Sequence changes in an antibody Fv against a GFA family protein from Litoreibacter

The target is a GFA family protein from the bacterium Litoreibacter, and the binder is an antibody Fv made of a heavy and a light chain. Residues are numbered sequentially along each chain as shown, not by an antibody numbering scheme.

Target sequence: MSGSGAGTRQTASCHCGAVEITFTMKDDWSDARRCDCSLCRRVKPAALSSDVDALEVIRGQDTLKLYQFGTKTARHYFCGICGTHTHHQRRSNPSEMGVNVGCIVGADPRSAGDALWVDGVRHPNDPK

Starting Fv, heavy and light chains: VH: EVQLVESGGGLVQPGGSLRLSCAASGFTVINKYIHWVRQAPGKGLEWVAAIYASSGKTYYADSVKGRFTISADTSKNTAYLQMNSLRAEDTAVYYCSREEHLIGFPVWGQGTLVTVSS VL: DIQMTQSPSSLSASVGDRVTITCRASQDIYNDLAWYQQKPGKAPKLLIYSASILKSGVPSRFSGSRSGTDFTLTISSLQPEDFATYYCQQSLSLPLTFGQGTKVEIK

No laboratory measurements enter this account; the structures and the effects on binding are all computational predictions.

The first mutant changes heavy Tyr33 to His. Tyr33 sits in CDR-H1, where its ring lies against Gln61 and Asp62 of the target. Heavy Tyr33 to His — predicted call: far worse. The starting Fv therefore remains the current lead. No reliable placement of the new side chain is available, so the contacts cannot explain the loss. One plausible inference is that the smaller, more polar histidine ring fills this place less well than tyrosine.

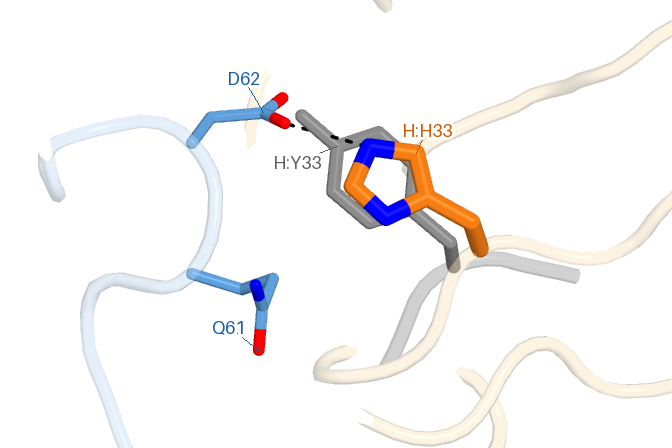
Heavy Tyr33 to His beside target residues Gln61 and Asp62, with the old side chain in gray, the new one in orange and the target's residues in blue. Here and below, any dashes link polar atoms that lie close in one sampled model; a bond that most other predictions lack is treated as absent in the text.

The second mutant changes heavy Tyr52 to Ser. This CDR-H2 tyrosine packs against target Gln61 and Asp62, and its side chain hydrogen-bonds to the backbone of Gly60 and Gln61. Affinity of the binder for the target following heavy Tyr52 to Ser, with the current lead as reference, is predicted to decrease greatly, and the change is dropped. Here too the modelled position of the new residue is too uncertain to interpret. Serine is much smaller than tyrosine, so a loss of packing surface is the likely reason.

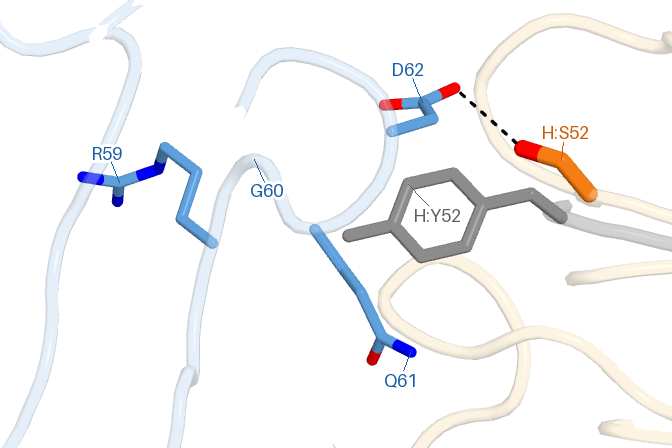
Heavy Tyr52 to Ser, drawn with target residues Arg59, Gly60, Gln61 and Asp62.

The next mutant changes heavy Leu102 to Ile, in CDR-H3. The leucine packs on Val52, Tyr77 and Met97 of the target, a largely hydrophobic patch. Checked in silico, heavy Leu102 to Ile looks like a binder upgrade, and it becomes the current lead. Isoleucine keeps all three contacts and also reaches target Gln89. The two side chains are equally greasy and nearly equal in size, so the gain probably comes from a better fit of the branched shape.

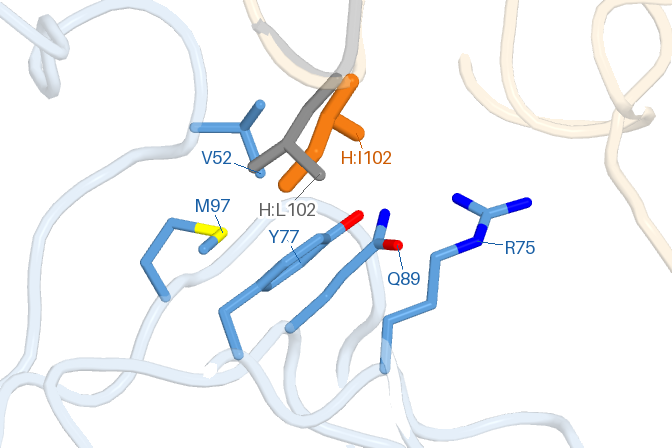
Heavy Leu102 to Ile, drawn with target residues Val52, Arg75, Tyr77, Gln89 and Met97.

Attention moves to the light chain, where Tyr30 in CDR-L1 is changed to Ile. The tyrosine lies against target Lys72 and forms a hydrogen bond with it. For the binder carrying light Tyr30 to Ile, the association with the target is predicted to be about on par with the current lead, which is kept unchanged. Isoleucine loses the hydrogen bond but still packs on Lys72. The inference is that this hydrogen bond adds little, or that the hydrophobic contact makes up for it.

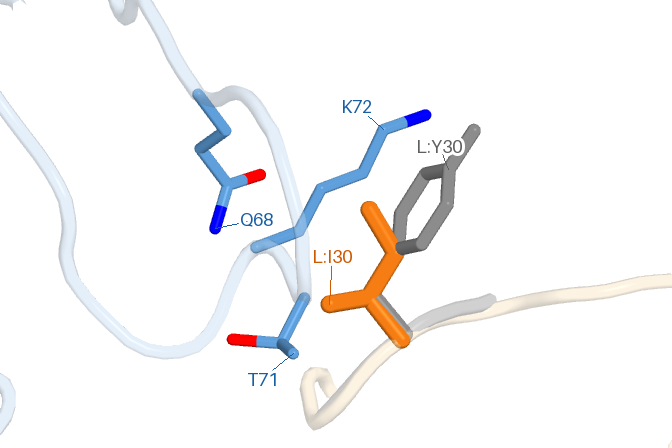
Light Tyr30 to Ile, drawn with target residues Gln68, Thr71 and Lys72.

The following mutant reverses a charge in CDR-H3, changing heavy Glu100 to Lys. The glutamate has no steady contact with the target. Honestly, the heavy Glu100 to Lys mutant looks like an improvement in the predictions, and it is carried forward. The new lysine forms a salt bridge with target Glu56, packs on Asp53, and hydrogen-bonds to the backbone of Asp53 and Leu55. Elsewhere, light Lys55 gains a salt bridge with Asp53, while heavy Lys32 no longer packs on Glu56 and heavy Tyr33 no longer packs on Asp62. The likely reason is charge: a positive side chain suits this acidic part of the target, whereas a negative one does not.

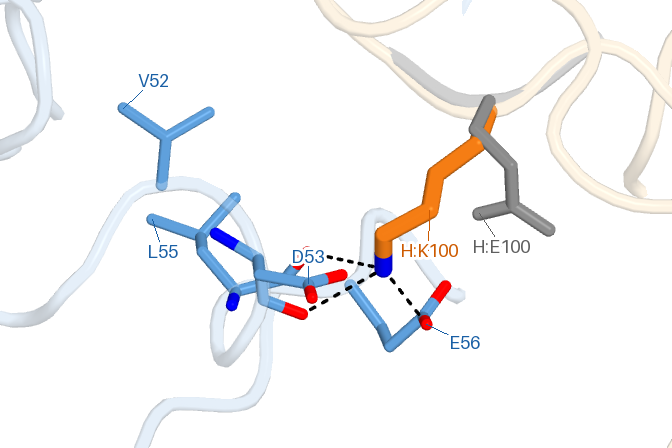
Heavy Glu100 to Lys, drawn with target residues Val52, Asp53, Leu55 and Glu56.

Two changes are then made together: heavy Thr58 to Ile in CDR-H2 and light Ile53 to Val in CDR-L2. Thr58 has no steady contact with the target, while Ile53 packs on Pro94 and Ser95. Heavy Thr58 to Ile with light Ile53 to Val — predicted call: better. Both changes enter the current lead. Heavy Ile58 still makes no steady contact, and light Val53 keeps those of its predecessor. The visible gains lie elsewhere in the heavy chain: Asn31 packs on target Arg59, and Tyr33 and Lys57 pack on Asp62. The contacts do not show how these gains arise, and the pair cannot be split into separate credits.

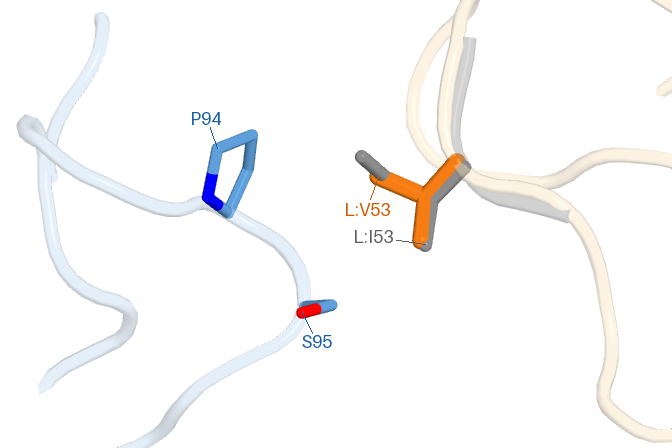
Light Ile53 to Val, drawn with target residues Pro94 and Ser95.

The same light-chain position is trimmed further, from Val53 to Ala. The valine packs on target Pro94 and Ser95. Affinity of the binder for the target following light Val53 to Ala, with the current lead as reference, is predicted to be roughly maintained, so valine stays. Alanine keeps the contact with Pro94 but loses the one with Ser95. The small side chain apparently gives up little, which suggests that the Ser95 contact contributes only modestly.

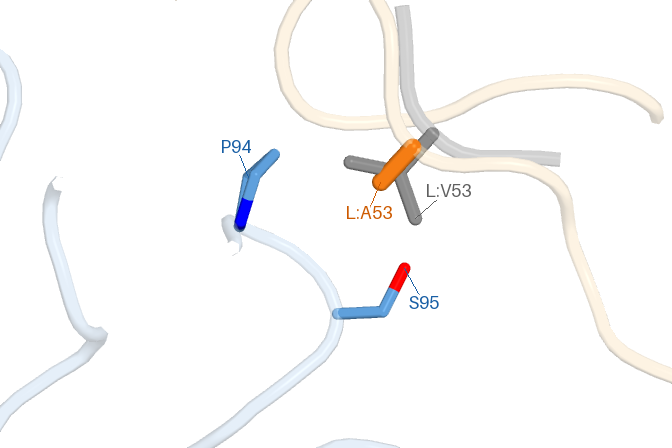
Light Val53 to Ala, drawn with target residues Pro94 and Ser95.

Heavy Tyr52 is revisited, this time with a change to Met. The tyrosine still packs on target Gln61 and Asp62 and hydrogen-bonds to the backbone of Gly60 and Gln61. Checked in silico, heavy Tyr52 to Met looks like a wash, and the current lead stands. Methionine packs only on Gln61 and makes no hydrogen bonds. Around it, heavy Tyr33 exchanges its packing on Gln61 for a hydrogen bond to Asp62, and heavy Ser55 now packs on Asp62. A long, hydrophobic side chain probably preserves enough bulk here, with the neighbouring contacts perhaps covering the rest.

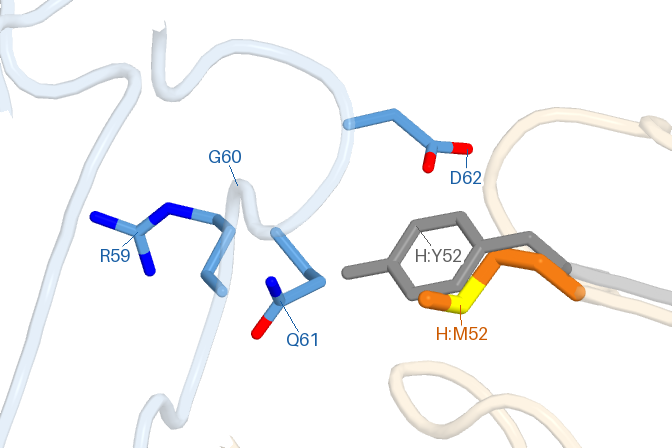
Heavy Tyr52 to Met, drawn with target residues Arg59, Gly60, Gln61 and Asp62.

Heavy Tyr33 also returns, now changed to Phe, which removes only the hydroxyl group. The tyrosine packs on target Gln61 and Asp62. For the binder carrying heavy Tyr33 to Phe, the association with the target is predicted to be about on par with the current lead, which is again retained. Phenylalanine makes the same two packing contacts. The inference is that the aromatic ring matters at this position and the hydroxyl hardly does.

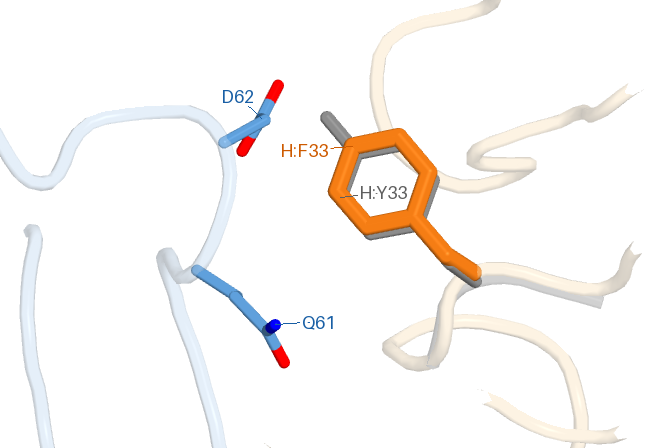
Heavy Tyr33 to Phe, drawn with target residues Gln61 and Asp62.

Another double mutant combines heavy Ile102 to Phe with light Tyr30 to Trp. Ile102 packs on target Val52, Tyr77, Gln89 and Met97; Tyr30 packs on Lys72 and hydrogen-bonds to it. Honestly, the heavy Ile102 to Phe and light Tyr30 to Trp mutant looks like a step backward in the predictions, and neither change is kept. Phe102 holds every earlier contact and adds Arg75, while Trp30 packs on Lys72 without the hydrogen bond. The backbone of light Ser56 gains a hydrogen bond to Asp53, but heavy Ile103 stops packing on that residue. Larger rings may disturb the neighbouring fit, though the contacts do not settle which change is responsible.

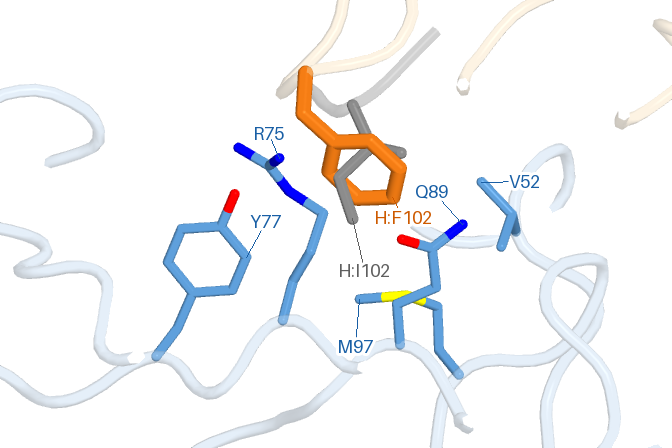
Heavy Ile102 to Phe, drawn with target residues Val52, Arg75, Tyr77, Gln89 and Met97.

The next mutant changes two CDR-H3 residues, heavy Arg98 to His and heavy His101 to Thr. Arg98 forms a salt bridge with target Glu56. His101 packs on Val57 and Tyr77 and hydrogen-bonds to His87. Heavy Arg98 to His with heavy His101 to Thr — predicted call: far worse. The current lead keeps both original residues. His98 has no steady contact, and Thr101 retains only the packing on Tyr77. Heavy Asn31 also loses its packing on Arg59, and Lys32 and Lys100 lose hydrogen bonds to the backbone of Val57 and Leu55 respectively. Loss of a salt bridge and of a packing ring together probably explains the damage, but the share of each change is unknown.

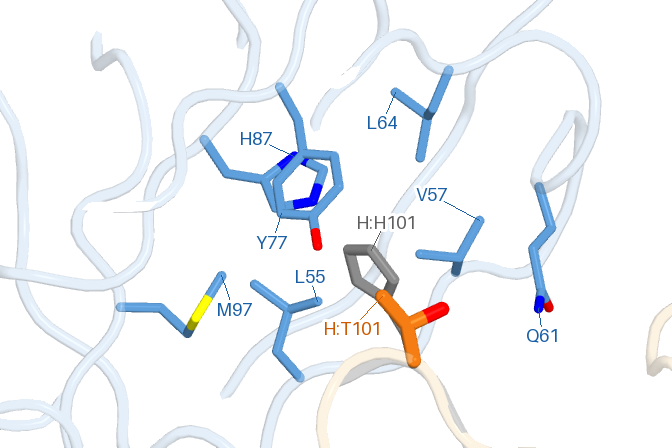
Heavy His101 to Thr, drawn with target residues Leu55, Val57, Gln61, Leu64, Tyr77, His87 and Met97.

In CDR-L2, light Ser50 is changed to Trp. The serine is small and hydrogen-bonds to target Gln89. Affinity of the binder for the target following light Ser50 to Trp, with the current lead as reference, is predicted to decrease, and serine is kept. Tryptophan packs on Arg75, Gln89 and Pro94, yet the serine's hydrogen bond is gone and heavy Ile102 no longer packs on Gln89. The added surface apparently does not repay the crowding that such a large side chain is likely to cause.

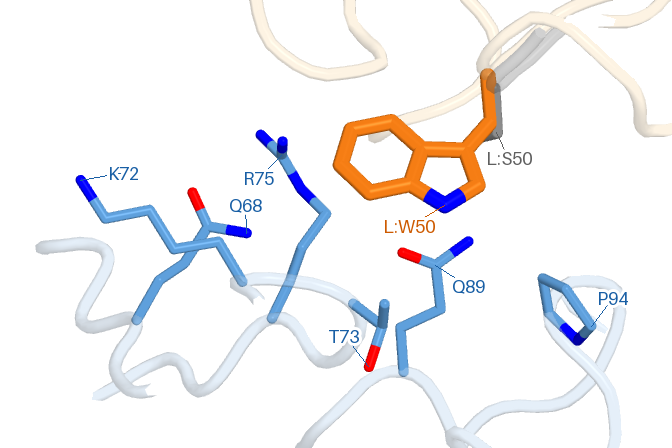
Light Ser50 to Trp, drawn with target residues Gln68, Lys72, Thr73, Arg75, Gln89 and Pro94.

Heavy Tyr33 is tested once more, with a change to Glu. The tyrosine's contacts are still target Gln61 and Asp62. Checked in silico, heavy Tyr33 to Glu looks like a severe binder downgrade, and it is discarded. Glutamate packs only on Gln61. Heavy Ser54 gains packing on Arg59 and hydrogen bonds to the backbone of Gly60 and Gln61, but Asn31 loses its hydrogen bond to the backbone of Ile58 and its packing on Arg59, and Lys32 loses its salt bridge with Glu56. A negative charge placed near Asp62, without an aromatic ring, is the likely cause.

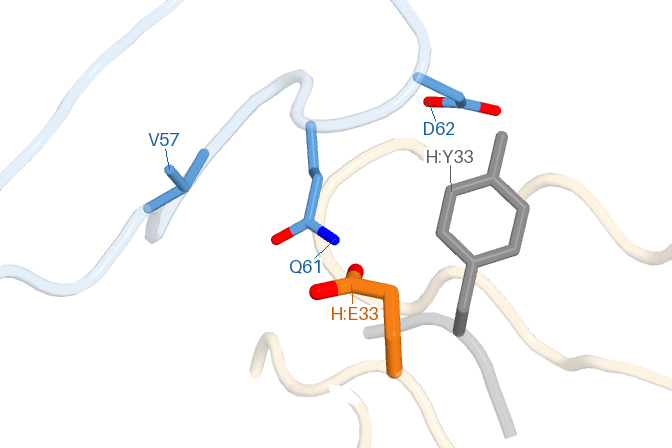
Heavy Tyr33 to Glu, drawn with target residues Val57, Gln61 and Asp62.

Light Val53 is now changed to Tyr. The valine packs on target Pro94 and Ser95. For the binder carrying light Val53 to Tyr, the association with the target is predicted to be strongly disfavored relative to the current lead, so valine remains. The tyrosine touches only Pro94, while light Tyr49 loses its packing on Val52 and Ser50 its hydrogen bond to Gln89. The bulky ring probably does not fit where small aliphatic side chains do.

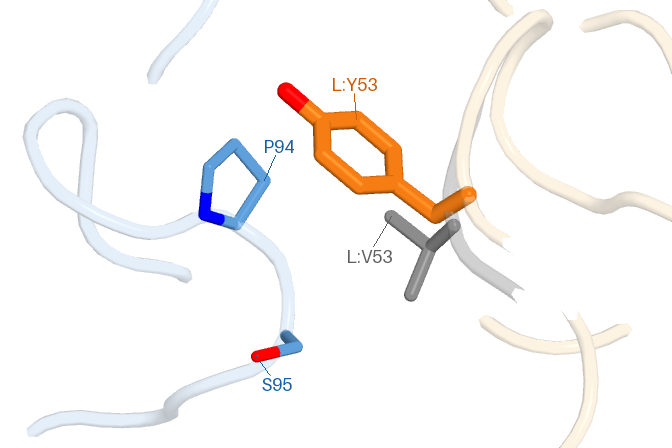
Light Val53 to Tyr, drawn with target residues Pro94 and Ser95.

The best design overall is thus the lead formed by the Thr58 and Ile53 double change. It carries heavy Leu102 to Ile, Glu100 to Lys and Thr58 to Ile, with light Ile53 to Val, and is predicted to bind far better than the starting Fv.

Final Fv, heavy and light chains: VH: EVQLVESGGGLVQPGGSLRLSCAASGFTVINKYIHWVRQAPGKGLEWVAAIYASSGKIYYADSVKGRFTISADTSKNTAYLQMNSLRAEDTAVYYCSREKHIIGFPVWGQGTLVTVSS VL: DIQMTQSPSSLSASVGDRVTITCRASQDIYNDLAWYQQKPGKAPKLLIYSASVLKSGVPSRFSGSRSGTDFTLTISSLQPEDFATYYCQQSLSLPLTFGQGTKVEIK

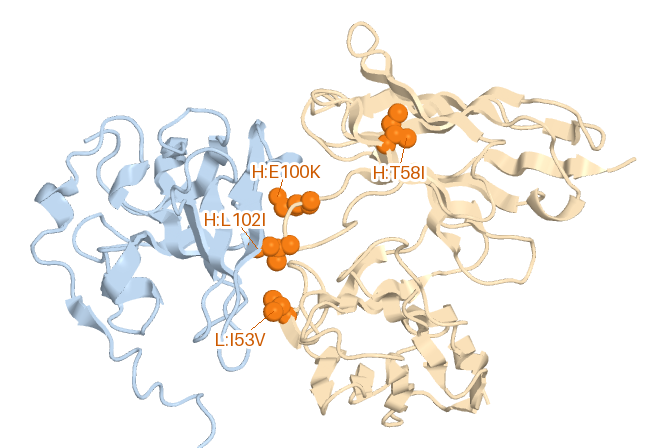
The whole final complex, with the target in pale blue, the binder in pale orange and the side chains that differ from the start as orange spheres.

Taken together, the predictions favor a binder that matches two features of this target. The first is its acidic character around Asp53, Glu56 and Asp62. Lysine at heavy 100 is favored over glutamate there, and heavy Lys32 and Lys57 and light Lys55 form similar salt bridges, though none of these three is tested by substitution. Heavy Arg98 and His101 appear worth keeping, but they are changed only together. Near Gln61 and Asp62, heavy 33 calls for a tyrosine or phenylalanine ring, with histidine and glutamate to be avoided; heavy 52 accepts tyrosine or methionine, but not small serine.

The second feature is the hydrophobic patch of Val52, Tyr77 and Met97, where isoleucine at heavy 102 is favored over leucine. Phenylalanine there is seen only in a losing pair. On the light chain, the predictions favor restraint in size: serine rather than tryptophan at 50, and valine or alanine rather than tyrosine at 53. Light 30 tolerates tyrosine or isoleucine against Lys72, while tryptophan remains unresolved. Added contacts alone are a poor guide, since a large side chain can gain them and still be predicted to weaken the interface.